# Swaps in a nanobody against a Lentzea helix-turn-helix protein

The target is a sigma factor-like helix-turn-helix DNA-binding protein from Lentzea, possibly just one domain of it.

Target sequence: MTTRGTRTPGAGLVADALSALEPEHRVVVVRAFYGGESVTELSAALGLSRAVVKFRLHLGLHAFRKALQENGVMES

Starting nanobody (VHH): EVQLVESGGGLVQTGDSLRLSCAASGSEDDFFQMAWFRQAPGKQRELVARVNVLEPPEYADFAKVRFTISRDTAKQTVYLQMSSLRPEDTAVYYCAVLRSGRYYWGQGTQVTVSS

Backbone model:
């Protein structure tokens, strides 16, 4: 498969990648990157330490990027 | 308190390039989304480009080919490289960061493109 049926990255791919995240990671990713909440605000709102929030953001970002890359990699 | 300082605006001729810079400060926590907006006289402020660490940059249609947004996360700085400038690009360009569901704005930098 070279180019036919290939989608340009966009809202559908972002939504799919977000849906692949575990809920606990998705909530911090969405609220931080799309809602603009800081680590400090998320820590207070979710009752989690700042370290746990940072860890969930790290894992969520990694999983999100992996989901996006897997879509791109399949088009070698 | 969030502070944004834009620089790089000026008077240029049609076809010229210009690089805008914006440094964000005033928060111990990183900003995850930064953007450029512009406002021409008598018009509403409009998105030019937006970037976060999560996904590729988003561009308005008029900017997709001619402008490039980038950021230096370590310095909390966002840039807008503008190429092939046209008189229609004349506007005040505003840097913005998203925090707590709202945008915080800089003072703006004037870009004027003459014929």
């Amino acid at each position: 498969m070279t180019t036919r049926g290939t989608r340009t990255p966009g809202a559908g791919l972002v939504a799919d990648a977000l849906s692949a995240l575990e809920p606990e990671h998705r909530v911090v990713v969405v609220r931080a990157f799309y809602g603009g909440e800081s680590v400090t605000e998320l820590s207070a709102a979710l009752g989690l330490s700042r370290a746990v929030v940072k860890f969930r953001l790290h894992l969520g970002l990694h999983a999100f990027r992996k989901a996006l890359q897997e879509n791109g990699v399949m088009e070698s | 308190e969030v502070q944004l300082v834009e620089s790089g605006g000026g008077l240029v001729q049609t076809g010229d390039s210009l690089r805008l810079s914006c440094a964000a400060s005033g928060s111990e926590d990183d900003f995850f989304q930064m953007a450029w907006f512009r406002q021409a006289p008598g018009k509403q402020r409009e998105l030019v480009a937006r970037v976060n660490v999560l996904e590729p940059p988003e561009y308005a249609d008029f900017a997709k080919v001619r402008f490039t947004i980038s950021r230096d996360t370590a310095k909390q700085t966002v840039y807008l490289q503008m190429s092939s400038l046209r008189p229609e690009d004349t506007a005040v360009y505003y840097c913005a960061v998203l925090r707590s569901g709202r945008y915080y704005w800089g003072q703006g930098t004037q870009v004027t493109v003459s014929s």

The site combines a hydrophobic helical surface, around target Phe33, Tyr34 and Phe64, with a polar stretch from Gly35 to Glu41. Numbering is sequential along each chain, without an antibody scheme. Every structure and binding outcome here is computed rather than measured. Each mutant is compared with the baseline, the best design up to that point.

## p.Gly101Arg

The p.Gly101Arg mutant is predicted to bind about as well as the baseline. This CDR3 position keeps its backbone hydrogen bond to target Gly35. Arginine adds packing there and a salt bridge to target Glu37, but nearby target Arg31 may offset the gain through repulsion. The baseline stays.

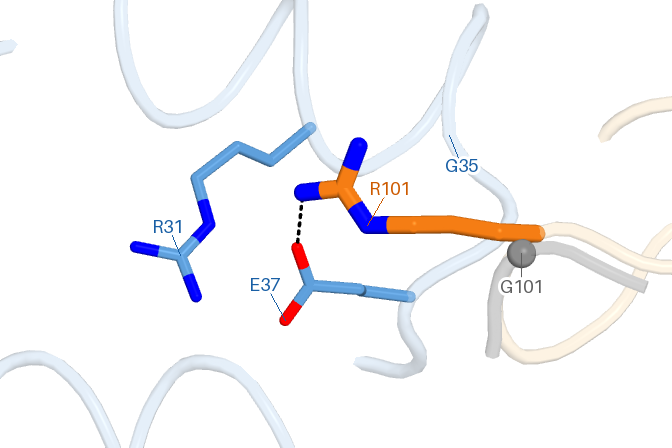
Binder p.Gly101Arg beside target Arg31, Gly35 and Glu37, with the old side chain gray, the new one orange and target residues blue. Here and below, any dashes link polar atoms that lie close in one sampled model; the description keeps to bonds found in a majority of the models.

## p.Leu98Ile

The p.Leu98Ile mutant is predicted to bind less tightly. In CDR3, leucine rests on target Gly35 and Gly36, while the mutant cannot be placed reliably. Isoleucine branches closer to its backbone and may fit this glycine surface poorly. The swap is dropped.

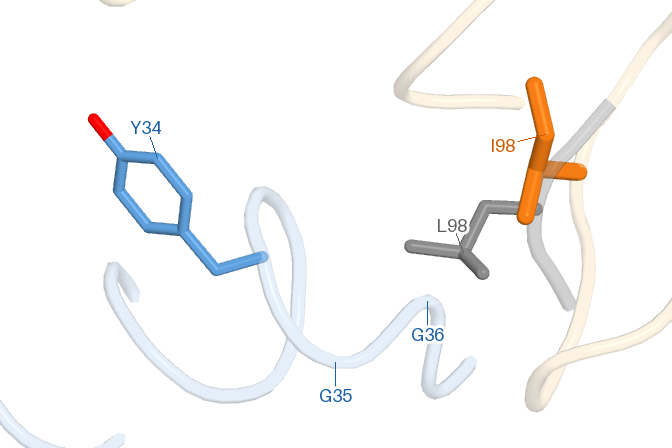
Binder p.Leu98Ile with target Tyr34, Gly35 and Gly36.

## p.Asp29Asn

With p.Asp29Asn, predicted affinity is conserved. The CDR1 aspartate hydrogen-bonds to target Ser38 and Thr40 and pairs with Arg50, whereas neutral asparagine holds no steady contact. Binder Glu28 takes over bonding to Ser38 and Thr40, which may compensate. The baseline stays.

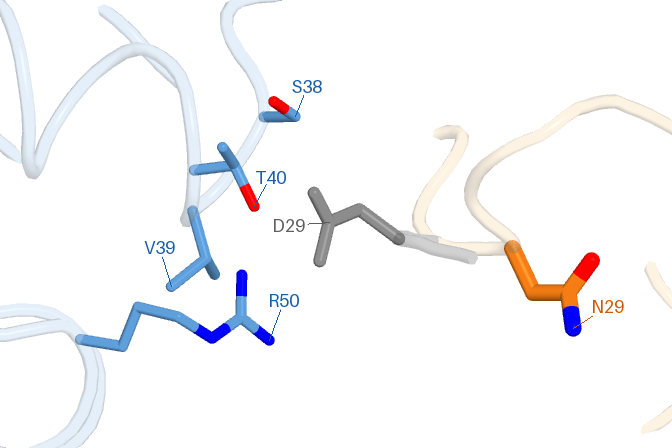
Binder p.Asp29Asn with target Ser38, Thr40 and Arg50.

## p.Gln33Tyr + p.Glu55Ile + p.Gly101Arg

For this mutant, predicted binding strength shrinks. It replaces CDR1 Gln33, which hydrogen-bonds to the target Phe33 backbone, and CDR2 Glu55, which bonds to target Tyr34. Its pose is uncertain. Arg101 is neutral alone, so suspicion falls on the other swaps, and the set is dropped.

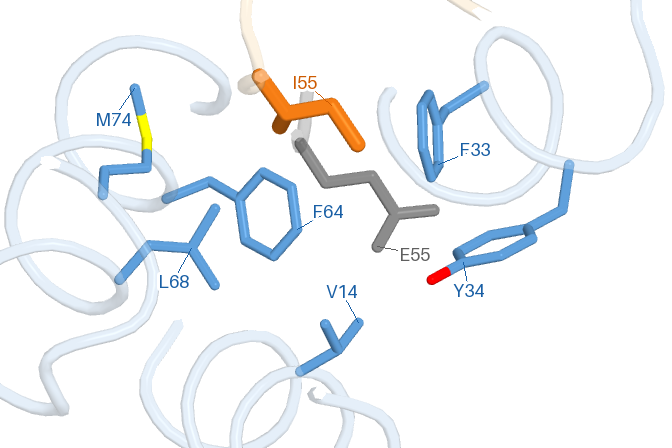
Binder p.Glu55Ile with target Val14, Phe33, Tyr34 and Phe64.

## p.Asn52Ile + p.Leu54Ile + p.Gly101Arg

This combination seems to help predicted binding. In CDR2, Asn52 only grazes target Phe33, but Ile52 packs against both Phe33 and Tyr34, plausibly a better match for aromatic rings. Ile54 adds target Leu61 to leucine's contacts, and Arg101 lies against target Gly35. No swap can take sole credit yet, and all enter the baseline.

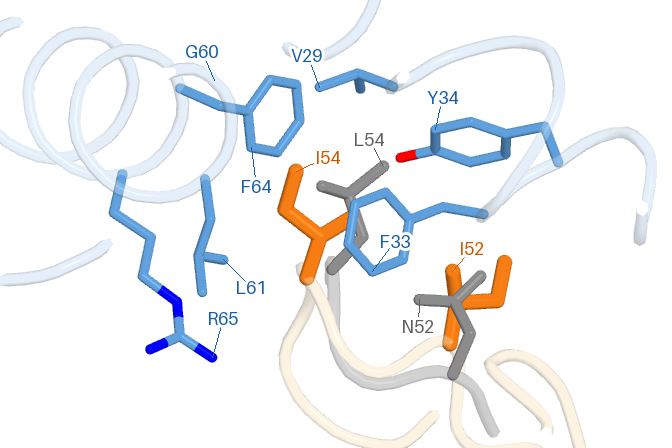
Binder p.Leu54Ile and p.Asn52Ile with target Phe33, Tyr34, Leu61 and Phe64.

## p.Ile54Leu

Under p.Ile54Leu, the modelled interaction is favoured. The restored leucine keeps target Phe33 and Phe64 but trades Val29, Tyr34 and Leu61 for Arg65 and Met74. Binder Pro56 gains target Val73, binder Leu98 gains target Tyr34, and binder Asp29 shifts its hydrogen bonding to the target Val39 backbone.

Leucine joins the baseline, which now differs from the start only by Ile52 and Arg101. Since Arg101 alone is neutral, Ile52 probably drives the gain over the start.

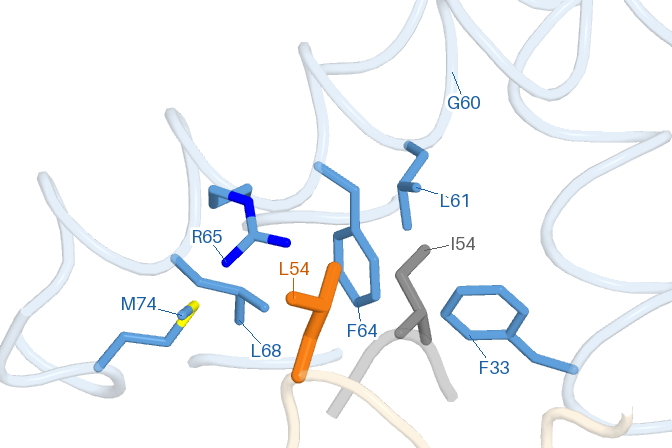
Binder p.Ile54Leu with target Phe33, Phe64, Arg65 and Met74.

## p.Arg99Thr

The p.Arg99Thr mutant probably binds far worse, by prediction. The CDR3 arginine hydrogen-bonds to the target Gly36 backbone and lies along Ser38. No dependable pose emerges with threonine, which may be too short to do either. Arginine stays.

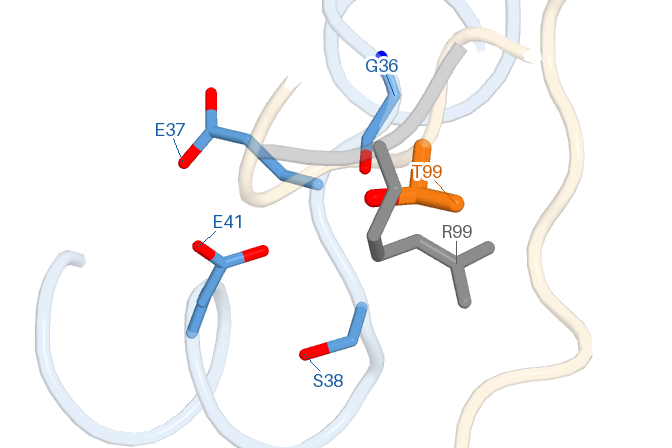
Binder p.Arg99Thr, laid onto the earlier pose, with target Gly36 and Ser38.

## p.Asp29Met + p.Pro56Trp + p.Arg99Thr

This mutant is expected to bind much less tightly, and its placement is unresolved. Methionine cannot reproduce the aspartate's bond to target Val39, and tryptophan puts a large ring where proline meets target Val73. Thr99 alone could explain the loss, so little follows about the others. None is kept.

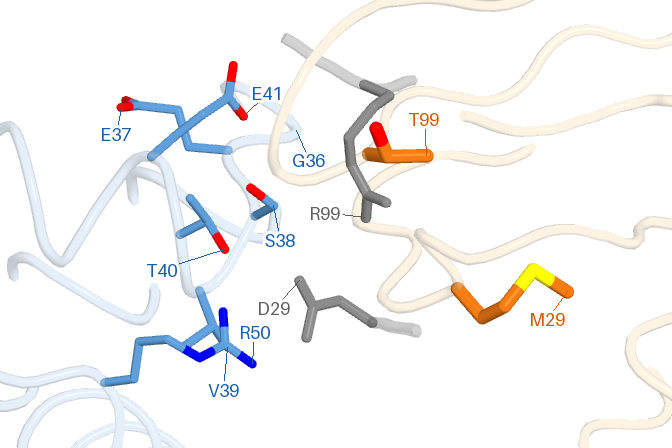
Binder p.Arg99Thr and p.Asp29Met, laid onto the earlier pose, with target Gly36, Ser38 and Val39.

## p.Phe32Leu

With p.Phe32Leu, predicted affinity is severely compromised. The CDR1 phenylalanine packs against target Ala32 and Phe33, and the mutant has no trustworthy pose. Leucine is also hydrophobic, so the ring's size or flatness probably matters. Phenylalanine stays.

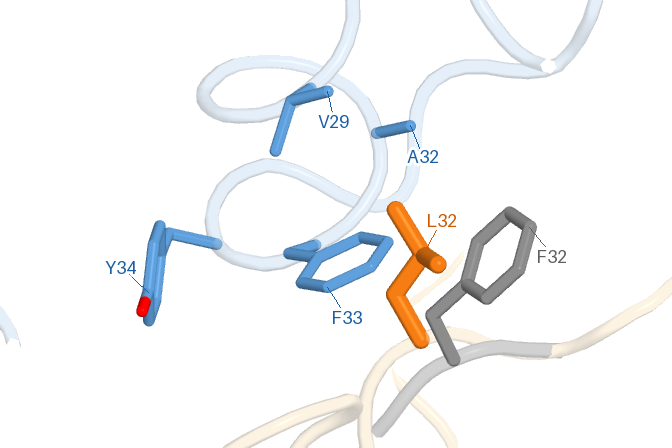
Binder p.Phe32Leu, laid onto the earlier pose, with target Ala32 and Phe33.

## p.Pro56Tyr

For p.Pro56Tyr, predicted binding strength falls sharply. The CDR2 proline touches target Val73, while the mutant's position is uncertain. Tyrosine may crowd this edge or loosen a loop that proline stiffens. The swap is dropped.

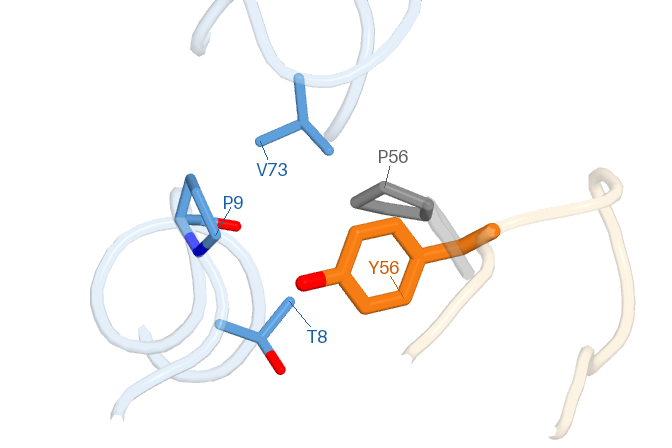
Binder p.Pro56Tyr, laid onto the earlier pose, with target Thr8, Pro9 and Val73.

## p.Val53Pro + p.Leu98Tyr + p.Arg101Leu

This set seems to hurt predicted binding badly, and no clear pose emerges. Proline may distort CDR2 where valine meets target Phe33, tyrosine adds bulk over target Gly35 and Gly36, and leucine cannot form the salt bridge to target Glu37. The effects are inseparable, and the baseline stays.

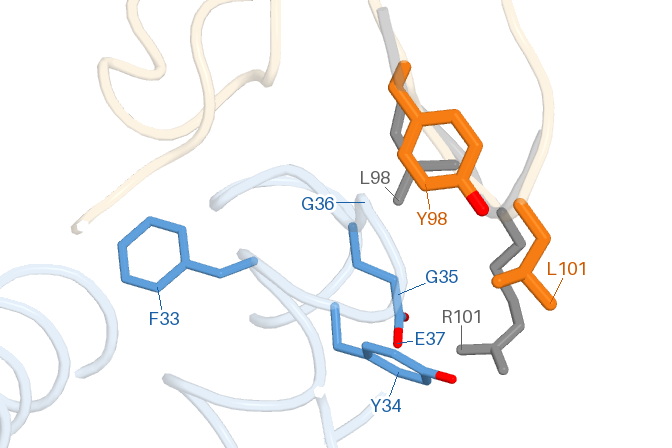
Binder p.Leu98Tyr and p.Arg101Leu with target Tyr34, Gly35, Gly36 and Glu37.

## p.Glu55Tyr

Under p.Glu55Tyr, the modelled interaction is strongly disfavoured. Glutamate packs against target Val14 and Tyr34 and hydrogen-bonds to the latter. Tyrosine lies instead on target Arg65 and Met74, and binder Leu54 loses target Phe64. The ring may disrupt CDR2 packing more than a regained salt bridge from binder Asp29 to target Arg50 can repay. It is dropped.

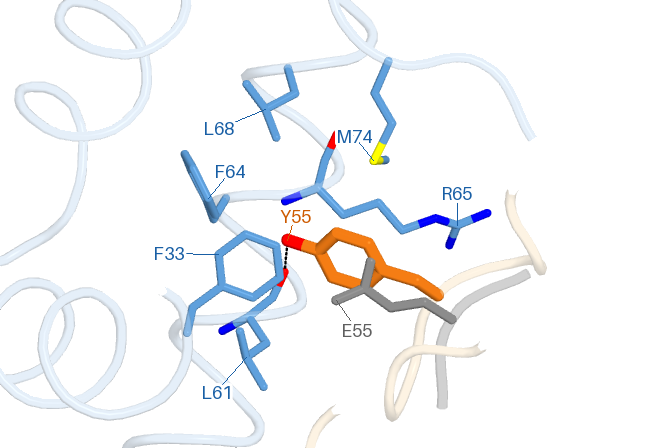
Binder p.Glu55Tyr, with the old binder laid onto the new pose, beside target Phe64, Arg65 and Met74.

## p.Phe32Val + p.Pro56Arg + p.Arg99Gln

This mutant is predicted to bind far worse and cannot be positioned with confidence. It removes the ring on target Phe33, the proline on target Val73 and the arginine on target Gly36. Each position has already proved sensitive in the predictions, so any could be responsible. The baseline stays.

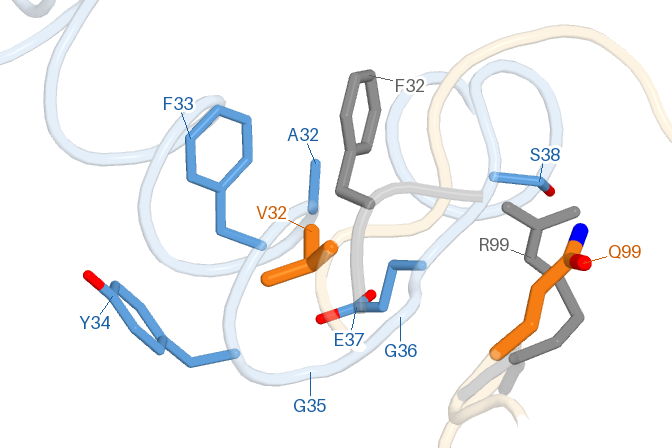
Binder p.Phe32Val and p.Arg99Gln, laid onto the earlier pose, with target Ala32, Phe33, Gly36 and Ser38.

## p.Leu54Ile + p.Glu55Thr + p.Pro57Asp

This mutant is expected to bind much less tightly. Ile54 trades target Arg65 and Met74 for Tyr34 and Leu61, and binder Leu98 loses target Tyr34. Thr55 touches target Phe64 but gives up Val14 and Tyr34. Position 57 has no steady contact either way. Ile54 undoes an earlier gain and probably contributes, and the set is dropped.

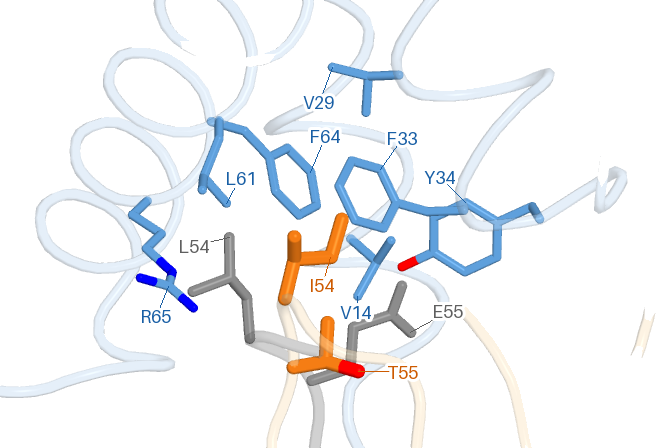
Binder p.Leu54Ile and p.Glu55Thr with target Val14, Tyr34, Leu61 and Phe64.

## p.Glu55Ile

With p.Glu55Ile, predicted affinity is improved. Isoleucine gives up the hydrogen bond to target Tyr34 and nestles among Val14, Phe33 and Phe64. A compact hydrophobic side chain apparently suits these neighbours better than a charge or a large ring. Ile55 joins the baseline. Its earlier loss in combination now points toward Tyr33, although the background also differs.

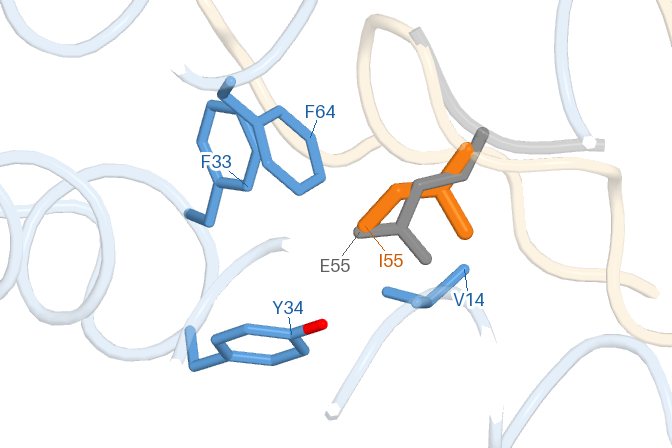
Binder p.Glu55Ile with target Val14, Phe33, Tyr34 and Phe64.

## p.Asp30Glu + p.Gln33Tyr + p.Val53Gly

For this mutant, predicted binding strength drops steeply, with no reliable pose. Binder Asp30 has no steady contact, and Val53 only brushes target Phe33 and Phe64. Losing the Gln33 bond to the target Phe33 backbone is again a suspect, though glycine could also loosen CDR2. The baseline stays.

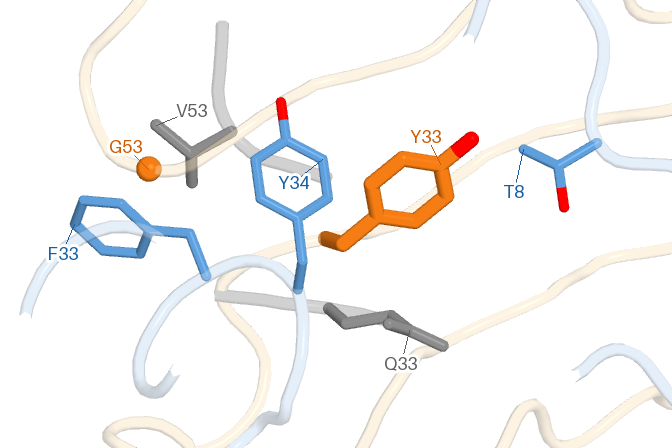
Binder p.Gln33Tyr and p.Val53Gly with target Thr8, Phe33 and Tyr34.

## p.Asp29His + p.Ile55Met + p.Leu98Ser

These swaps seem to hurt predicted binding greatly, leaving the pose uncertain. Histidine replaces the aspartate bonded to target Val39, flexible methionine replaces the isoleucine beside target Phe64, and serine offers little to cover target Tyr34, Gly35 and Gly36. Blame cannot be assigned, and none is kept.

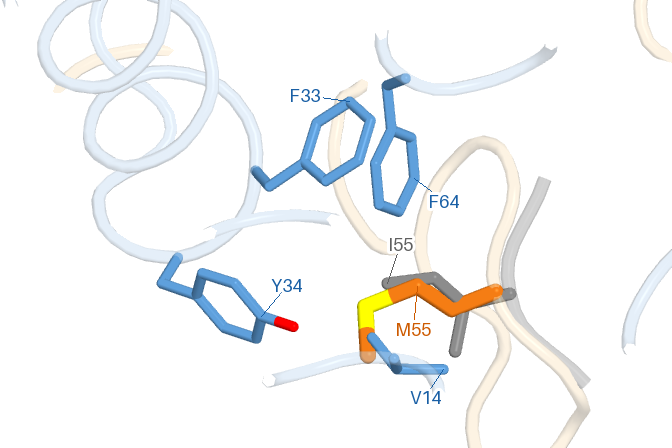
Binder p.Ile55Met, laid onto the earlier pose, with target Val14, Phe33 and Phe64.

## p.Asp29Lys + p.Pro56Ala + p.Arg99Ser

Under these swaps, the modelled interaction is heavily disfavoured. Lys29 loses target Ser38 and Val39, Ala56 leaves target Val73 and just grazes Glu75, and Ser99 only skims target Gly36. Binder Ile55 also loses target Phe33. Contact thins on both sides of the site, plausibly explaining the loss. The baseline stays.

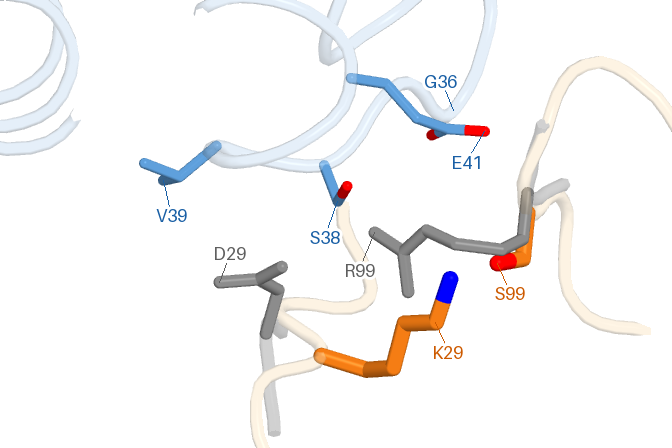
Binder p.Arg99Ser and p.Asp29Lys with target Gly36, Ser38 and Val39.

## p.Asn52Ile + p.Glu55Ile + p.Gly101Arg

These swaps define the best design overall, which is predicted to bind far better than the start and has a confidently modelled interface.

Final sequence: EVQLVESGGGLVQTGDSLRLSCAASGSEDDFFQMAWFRQAPGKQRELVARVIVLIPPEYADFAKVRFTISRDTAKQTVYLQMSSLRPEDTAVYYCAVLRSRRYYWGQGTQVTVSS

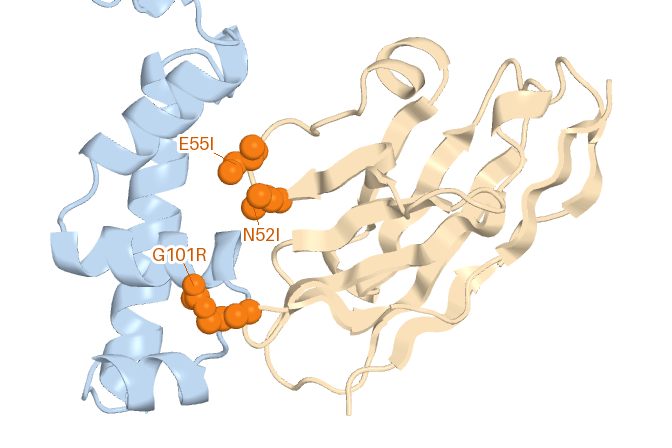
The whole final complex, with the target pale blue, the binder pale orange and side chains that differ from the start as orange spheres.

## What this target wants from a binder

The predictions favor hydrophobic cover for target Val14, Phe33, Tyr34 and Phe64, supplied by isoleucines at binder positions 52 and 55. Beside them, they favor Leu54 reaching target Arg65 and Met74, Pro56 against target Val73, and an aromatic ring at binder position 32 over target Ala32 and Phe33.

Along the polar stretch, they favor binder Leu98 over the target's glycines and a long hydrogen-bond donor, Arg99, reaching target Gly36. Binder Gln33 and Ser100 also supply hydrogen bonds, to the target Phe33 backbone and to Gly36 and Glu41 respectively, though neither is tested alone. Binder positions 29 and 101 look more tolerant, since removing the aspartate's charge or adding the arginine's salt bridge changes little in the starting design.

The predictions argue against tyrosine at binder positions 55 and 56, a smaller side chain at 32 or 99, and isoleucine in place of leucine at 54 or 98. Shape appears to matter here as much as hydrophobicity.